Interviewer: The target is the bacterial transcriptional repressor NrdR, with this sequence: MKCPFCKALETSVVESRTADDGGSIRRRRLCEKCGKRFTTYEEVRSSVLWVVKKDGRREPFDREKLKRGILKAIEKRPVSLELIDEVASEVEREMLRKETEEISSRQIGNAVLRKLRKIDKVAWLRFASVYLEFEDLSDFEKAMKALDQDGQG

The starting design is an 89-residue minibinder: QESRFARVIREAYREAFGDDPGGPEDRLALAEAYFMLLYAYGGATEEDLEALIEIGRENNADLSPEERARLERVFDEARAEFRRRKAAQ

Modelled complex:
Amino acid sequence: MKCPFCKALETSVVESRTADDGGSIRRRRLCEKCGKRFTTYEEVRSSVLWVVKKDGRREPFDREKLKRGILKAIEKRPVSLELIDEVASEVEREMLRKETEEISSRQIGNAVLRKLRKIDKVAWLRFASVYLEFEDLSDFEKAMKALDQDGQG
Amino acid sequence: QESRFARVIREAYREAFGDDPGGPEDRLALAEAYFMLLYAYGGATEEDLEALIEIGRENNADLSPEERARLERVFDEARAEFRRRKAAQ
């Protein structure tokens, strides 16, 4: 790592700790040339998560697009924008933990539904009616049962 | 007898009301959301519509006469919208 003060290439790590609930590594570094200390954060840079749409099309996961979809469901509901941002972030982390390059839009929708159910029942149902695009009652029943399997674990 | 749709909706109502059904505005919003679900379900029938309305009445029987009148207007609008969508198919 190049020193930000003197641009020497000879820098060393003197301490490492996990940060952001394991999402990054905080490193304290020492420049061996100028003696100054600085901190860097290391995180996965190319964690592109692909979303497979119902028509088979692929697009990168877009947290802001997900947030806009949730905002439609909470229209006129007493749910803060901060809480919506938290939901979107939790869903993103849950999808990344699956250790796969691709996820379905249904997996994303089910994860959102599990979280909205604990926040606002009307928003939960509105999101289900729009996001899941039911053609068959079986699809709705499966979505409901998947929510029950989230459990306390 | 009771359709599969009606059973699914009764279970969803039970889950929604199990903790706190909320005030009149929340109940009206919830009723509207259930009709949005009905419209999204491509196999929905007139029988399913009427079952959803009856489930809504059962779960809101404790509302005031004025609040129930507002709920009945929601049901009337839902009937009209359902029939418009069926006619367009």

Where do the two meet?

Designer: The site is a mostly helical stretch of the target from K121 to D148, together with R77 on a loop. It mixes hydrophobic side chains with charged and polar ones, and the binder faces it with its first two helices. All structures and binding effects here are computed, and none is measured. Each step changes the best binder so far, called the parent.

Interviewer: What does F17L, in helix 1, do?

Designer: Predicted binding is improved, and this variant becomes the parent. Neither phenylalanine nor leucine keeps a consistent contact with the target, so the cause may be indirect. Binder L37 does gain a contact with target A128, which could mean that the helices settle differently around the smaller side chain.

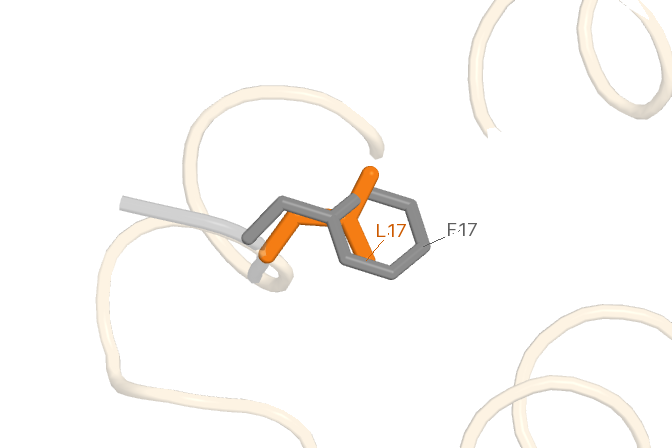
Binder change F17L, with the old side chain in gray and the new in orange; target residues, blue in the close-ups, are too distant to appear here. The close-ups each come from a single predicted structure, whose polar contacts are dashed; only those that persist from model to model count as bonds in the text.

Interviewer: And A16L in helix 1, together with L37V in helix 2?

Designer: The pair is predicted to be beneficial, and both changes are carried forward. Binder A16 only grazes target K121, whereas leucine rests against K121 and L147. At binder position 37, the shorter valine keeps target L125 and F140 but gives up A128 and S129. Elsewhere, binder R4 gains a salt bridge to target D136, and binder A12 and E15 meet target F140 and M144, respectively. Helix 1 may be sitting more snugly, but neither change can be credited alone.

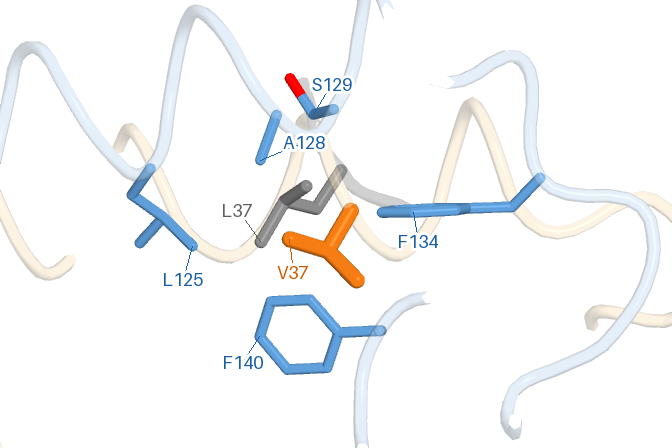
Binder change L37V, with target L125, A128, S129, F134 and F140.

Interviewer: How does A33W, in helix 2, fare?

Designer: It is strongly disfavored by the calculation, so the parent stays. The alanine lies against target L125, and with tryptophan the binder can no longer be placed reliably on the target. The likely reason is that the two surfaces come too close here to admit a bulky double ring.

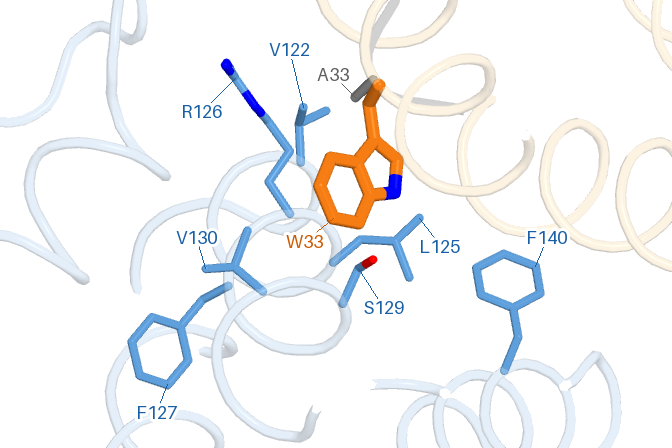
Binder change A33W, with target residues including V122, L125, R126 and S129.

Interviewer: What about D26W, earlier in that helix?

Designer: Predicted binding is reduced, and the change is dropped. Aspartate forms a salt bridge with target R77. Tryptophan trades that for contact with target V122, and the added hydrophobic surface apparently does not repay the loss of the charge pair.

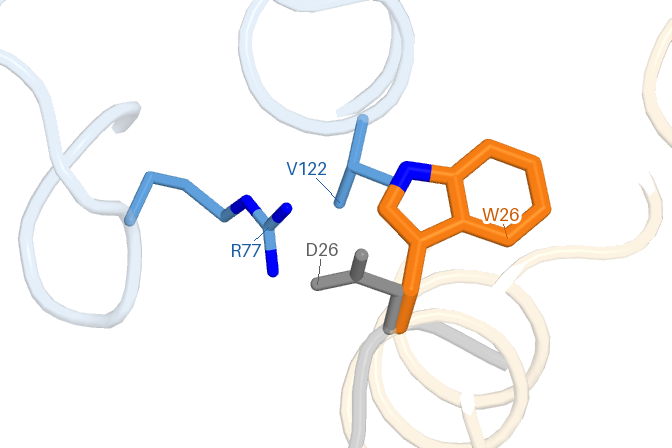
Binder change D26W, with target R77 and V122.

Interviewer: What happens with R4S, near the start of helix 1?

Designer: Predicted binding is essentially unchanged, and the parent keeps R4. Arginine forms salt bridges with target D136 and E141, hydrogen-bonds to S138 and leans on L137. Serine only brushes target L137, although binder V8 now reaches that residue. The polar links may be worth little because water competes for them, or the new contact may compensate.

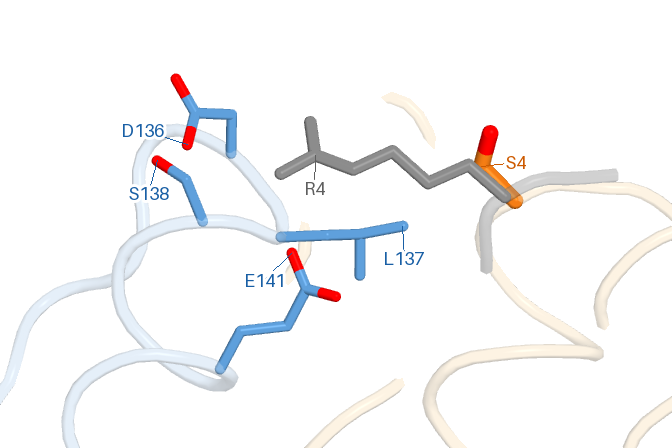
Binder change R4S, with target D136, L137, S138 and E141.

Interviewer: And A29T, in helix 2?

Designer: It is predicted to be highly deleterious and is not kept. Alanine's methyl group sits against target V122, while the threonine variant has no dependable bound arrangement. Threonine branches close to the backbone and brings a hydroxyl, so it probably crowds a tight, nonpolar contact. It also suits a helix less well.

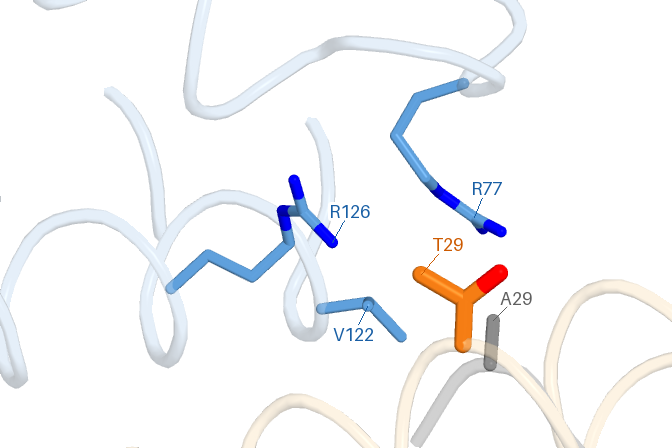
Binder change A29T, with target R77, V122 and R126.

Interviewer: What comes of A33P, one turn further along?

Designer: Predicted binding is greatly reduced, so alanine stays. Proline keeps the contact with target L125 and adds R126. Binder E32 also gains a salt bridge to target R126, and binder V8 meets target L137. These gains do not explain the result. A plausible cause is strain in helix 2, since proline lacks the backbone hydrogen that a helical hydrogen bond requires.

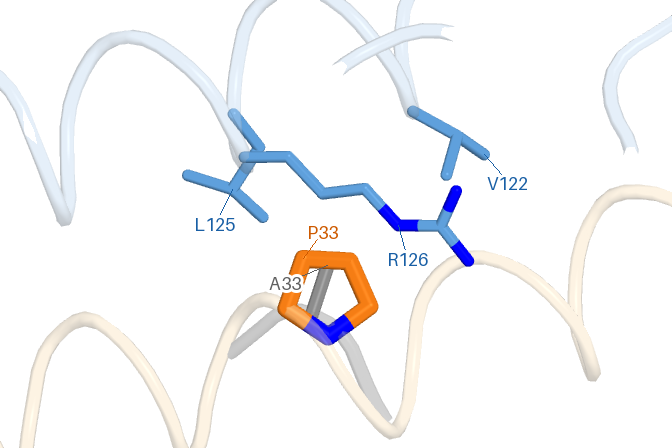
Binder change A33P, with target V122, L125 and R126.

Interviewer: How does V37S, also in helix 2, compare with the parent?

Designer: The calculation disfavors it, and valine is retained. Valine nestles against target L125 and F140, while serine only skims those two and S129. Binder I9 picks up target F140, but the links from binder R4 to target D136 and from binder E15 to target D148 disappear. A small polar group seems a poor cover for this hydrophobic patch.

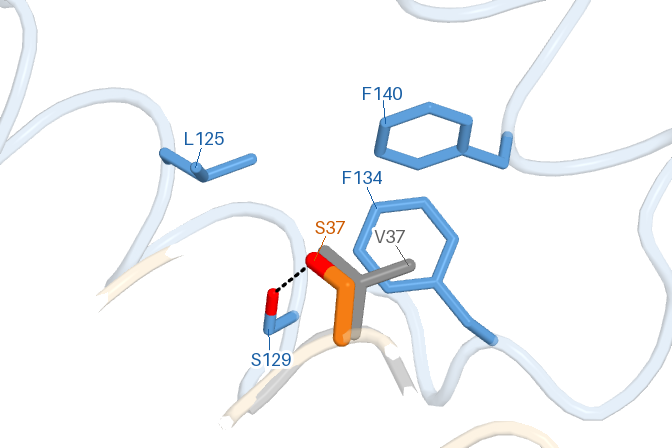
Binder change V37S, with target L125, S129, F134 and F140.

Interviewer: What does F5Y do in helix 1?

Designer: It is predicted to be deleterious and is set aside. Both rings lie against target L137, but the variant loses the hydrogen bond from binder R4 to target S138. That alone is a weak explanation, since R4S loses the bond too and is neutral. Perhaps the added hydroxyl is awkward to accommodate.

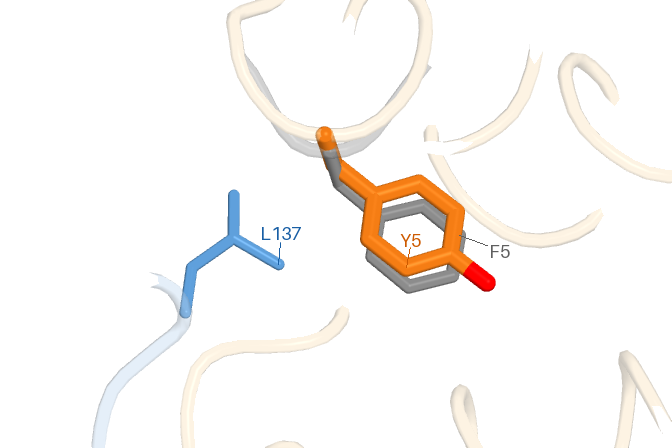
Binder change F5Y, with target L137.

Interviewer: And V8E with I9L, neighbors in that helix?

Designer: Predicted binding is sharply reduced, and neither change is kept. In the parent, binder V8 touches target F140 and E141, while binder I9 has no lasting target contact. The variant yields no trustworthy placement. Putting a negative charge beside an aromatic ring and another glutamate is a reasonable suspect, but this step cannot separate the two changes.

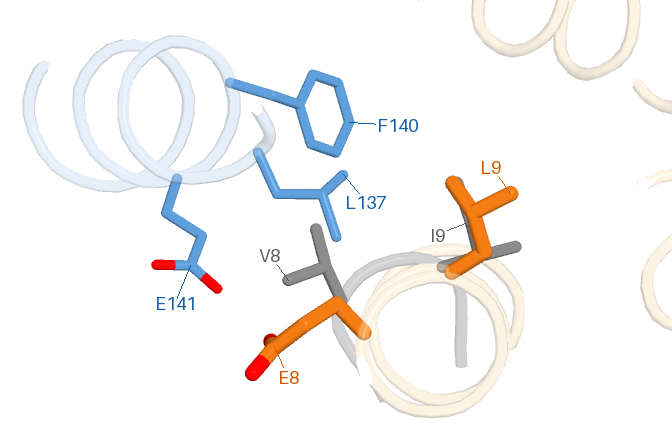
Binder changes V8E and I9L, with target L137, F140 and E141.

Interviewer: What about E15Y in helix 1, with D19N in the following loop?

Designer: Together they are predicted to be neutral, so the parent stands. Tyrosine touches target M144 and D148 as glutamate does, without setting a negative charge beside D148. Binder position 19 has no regular target partner either way. Removing the apparent repulsion brings no net benefit, at least in this pairing.

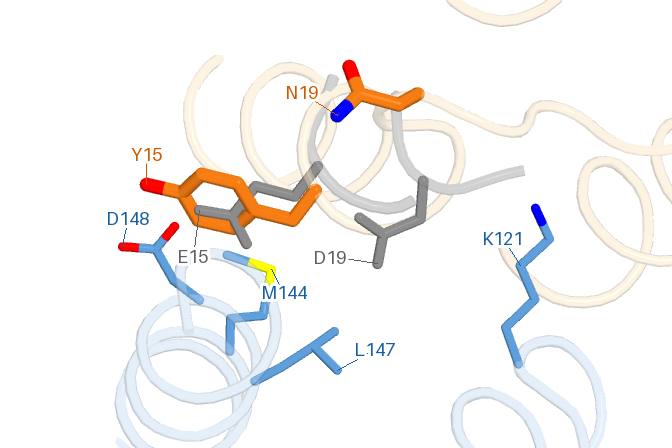
Binder changes E15Y and D19N, with target K121, M144, L147 and D148.

Interviewer: How about G42N, in the loop after helix 2?

Designer: The calculation has no real preference, and glycine remains. Glycine has no persistent contact with the target, and asparagine only just reaches target E135, while binder E15 loses its packing against target D148. This position seems too peripheral for the swap to matter.

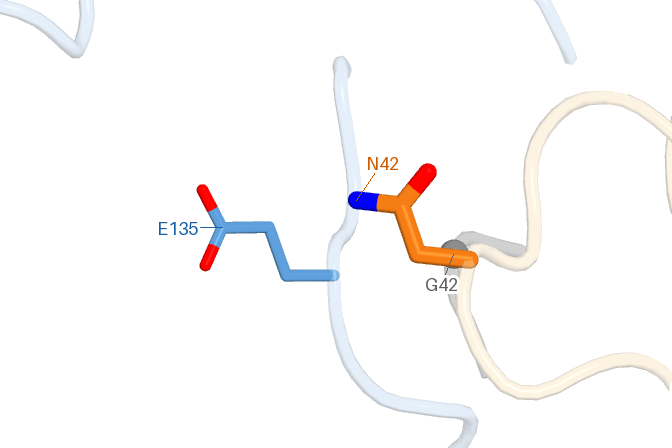
Binder change G42N, with target E135.

Interviewer: What is the effect of L30S, in helix 2?

Designer: It is heavily disfavored by the calculation and is discarded. Leucine presses against target V122, whereas serine makes only glancing contact with V122 and L125. Binder A29 also loses target V122, and binder E15 slips off target D148. Removing this hydrophobic bulk appears to loosen the surrounding fit as well.

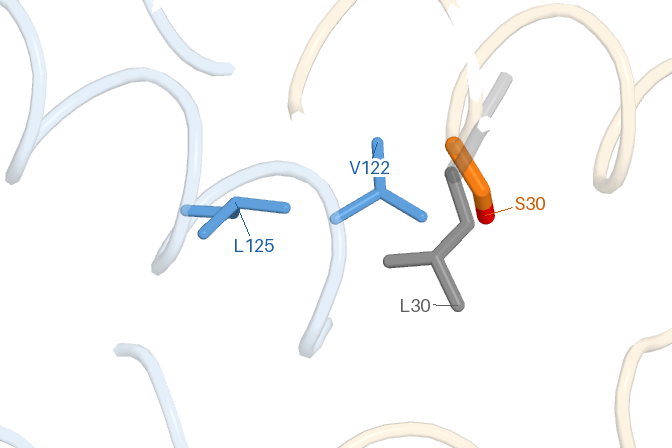
Binder change L30S, with target V122 and L125.

Interviewer: And Y34E, a turn further on?

Designer: Predicted binding is reduced by a wide margin, so the parent stays. Tyrosine lies against target L125, which glutamate hardly reaches. Binder A33 and Y41 gain contacts with target R126 and D136, respectively, but binder R4 loses its hydrogen bond to target S138, and binder E15 its packing against target M144 and D148. The likeliest problem is a charge replacing a ring beside a hydrophobic side chain.

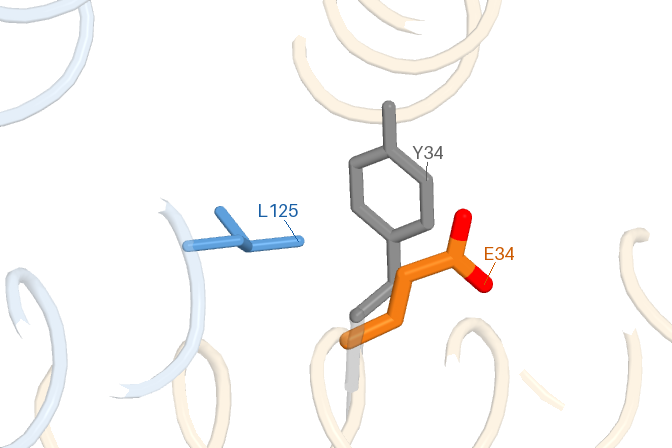
Binder change Y34E, with target L125.

Interviewer: What follows from A12R, in helix 1?

Designer: Predicted binding is about the same, and the change is not adopted. Alanine touches target F140 and M144. Arginine keeps M144, hydrogen-bonds to its backbone and forms a salt bridge with target D148. Binder I9 and A29 gain target F140 and R77, respectively. However, binder R4 loses its links to target D136 and S138, and binder E15 loses target M144, so gains and losses may cancel.

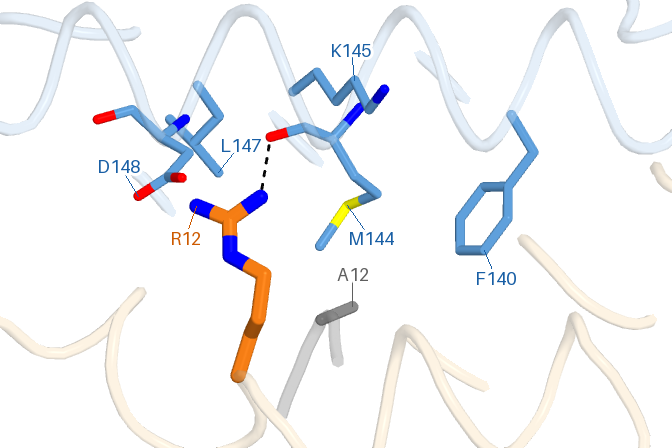
Binder change A12R, with target F140, M144, K145, L147 and D148.

Interviewer: How does Y34F, in helix 2, fare?

Designer: It is favored by the calculation, and this variant becomes the parent. Phenylalanine keeps the contact with target L125. Binder V8 gains target L137, and binder Y41 meets target D136 as binder R4 loses its salt bridge there. Only a hydroxyl is removed, so, taken with Y34E, this suggests a preference for a wholly nonpolar side chain.

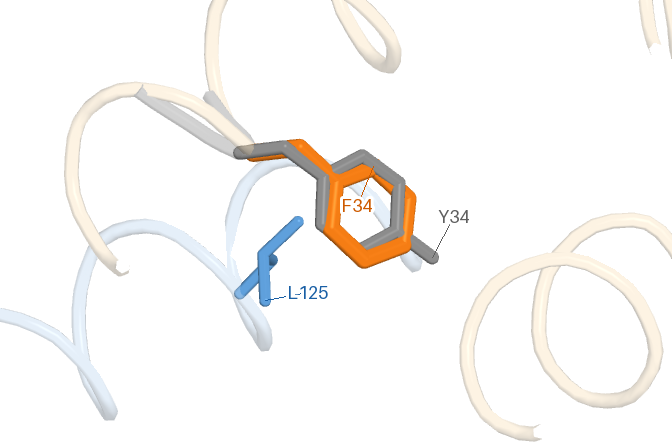
Binder change Y34F, with target L125.

Interviewer: What about V8L, in helix 1?

Designer: It is predicted to be neutral, and valine stays. Both side chains contact target L137, F140 and E141. There seems to be room for a slightly larger hydrophobic group, though it finds no new partner.

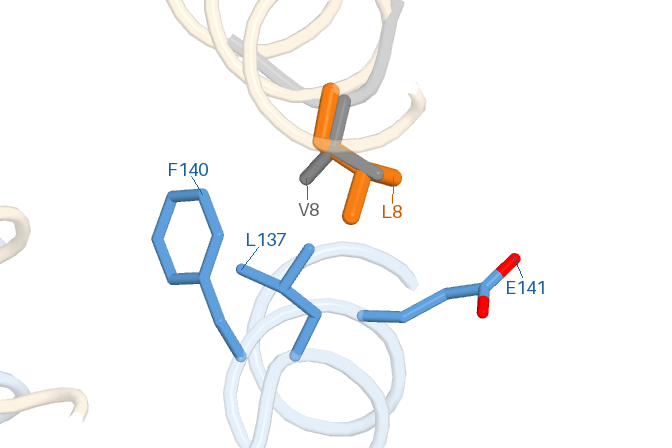
Binder change V8L, with target L137, F140 and E141.

Interviewer: And L30Y, in helix 2?

Designer: Predicted binding is effectively unchanged, so leucine is retained. Tyrosine keeps target V122 and adds K121, while a backbone hydrogen bond between binder D20 and target K121 is lost. Set beside L30S, this suggests that the position needs enough bulk to cover target V122, whether aliphatic or aromatic.

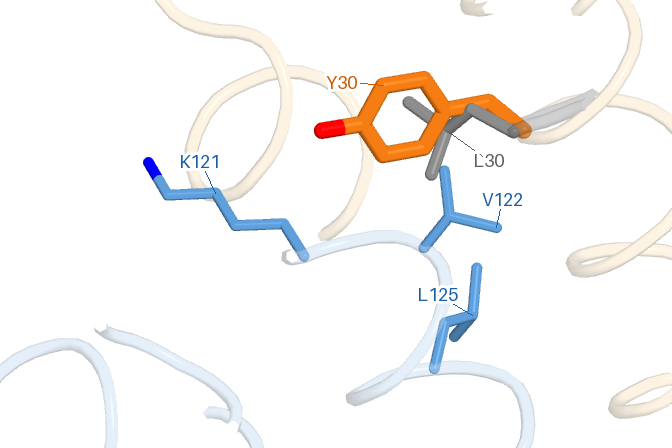
Binder change L30Y, with target K121, V122 and L125.

Interviewer: Which design ranks best overall?

Designer: The one carrying A16L, F17L, Y34F and L37V. Its predicted binding is greatly improved over the start, and its interface is modelled with confidence. Its sequence is: QESRFARVIREAYRELLGDDPGGPEDRLALAEAFFMVLYAYGGATEEDLEALIEIGRENNADLSPEERARLERVFDEARAEFRRRKAAQ

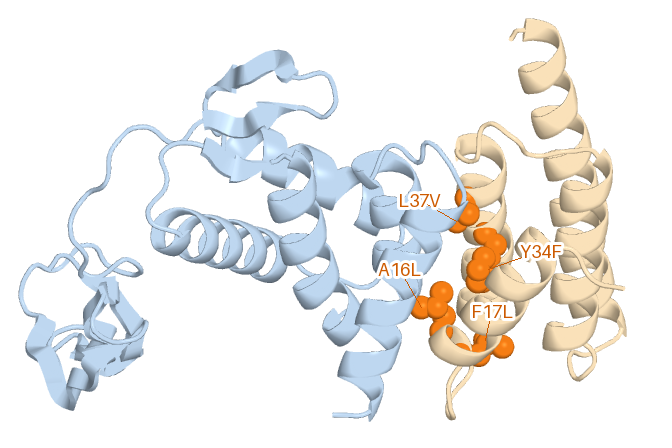
The whole final complex, with the target in pale blue, the binder in pale orange and side chains that differ from the start as orange spheres.

Interviewer: So what does this target want from a binder?

Designer: The predictions favor a close hydrophobic fit of helix 2 against target V122, L125 and F140. On the binder, that means alanine at 29 and 33, leucine or tyrosine at 30, phenylalanine at 34 and a nonpolar residue such as valine at 37, with aspartate at 26 to pair with target R77.

On helix 1, they favor phenylalanine at 5 against target L137, valine or leucine at 8 against target L137 and F140, and leucine at 17, which seems to act indirectly. Leucine at 16, which ends up against target W124 and L125, is favored in combination with valine at 37. Binder positions 4, 12, 15, 19 and 42 tolerate the changes tried, and extra polar contacts do not guarantee a gain.

The predictions argue against tryptophan at binder position 26 or 33, proline at 33, threonine at 29, serine at 30 or 37, tyrosine at 5, and a negative charge at 34 or, less certainly, at 8.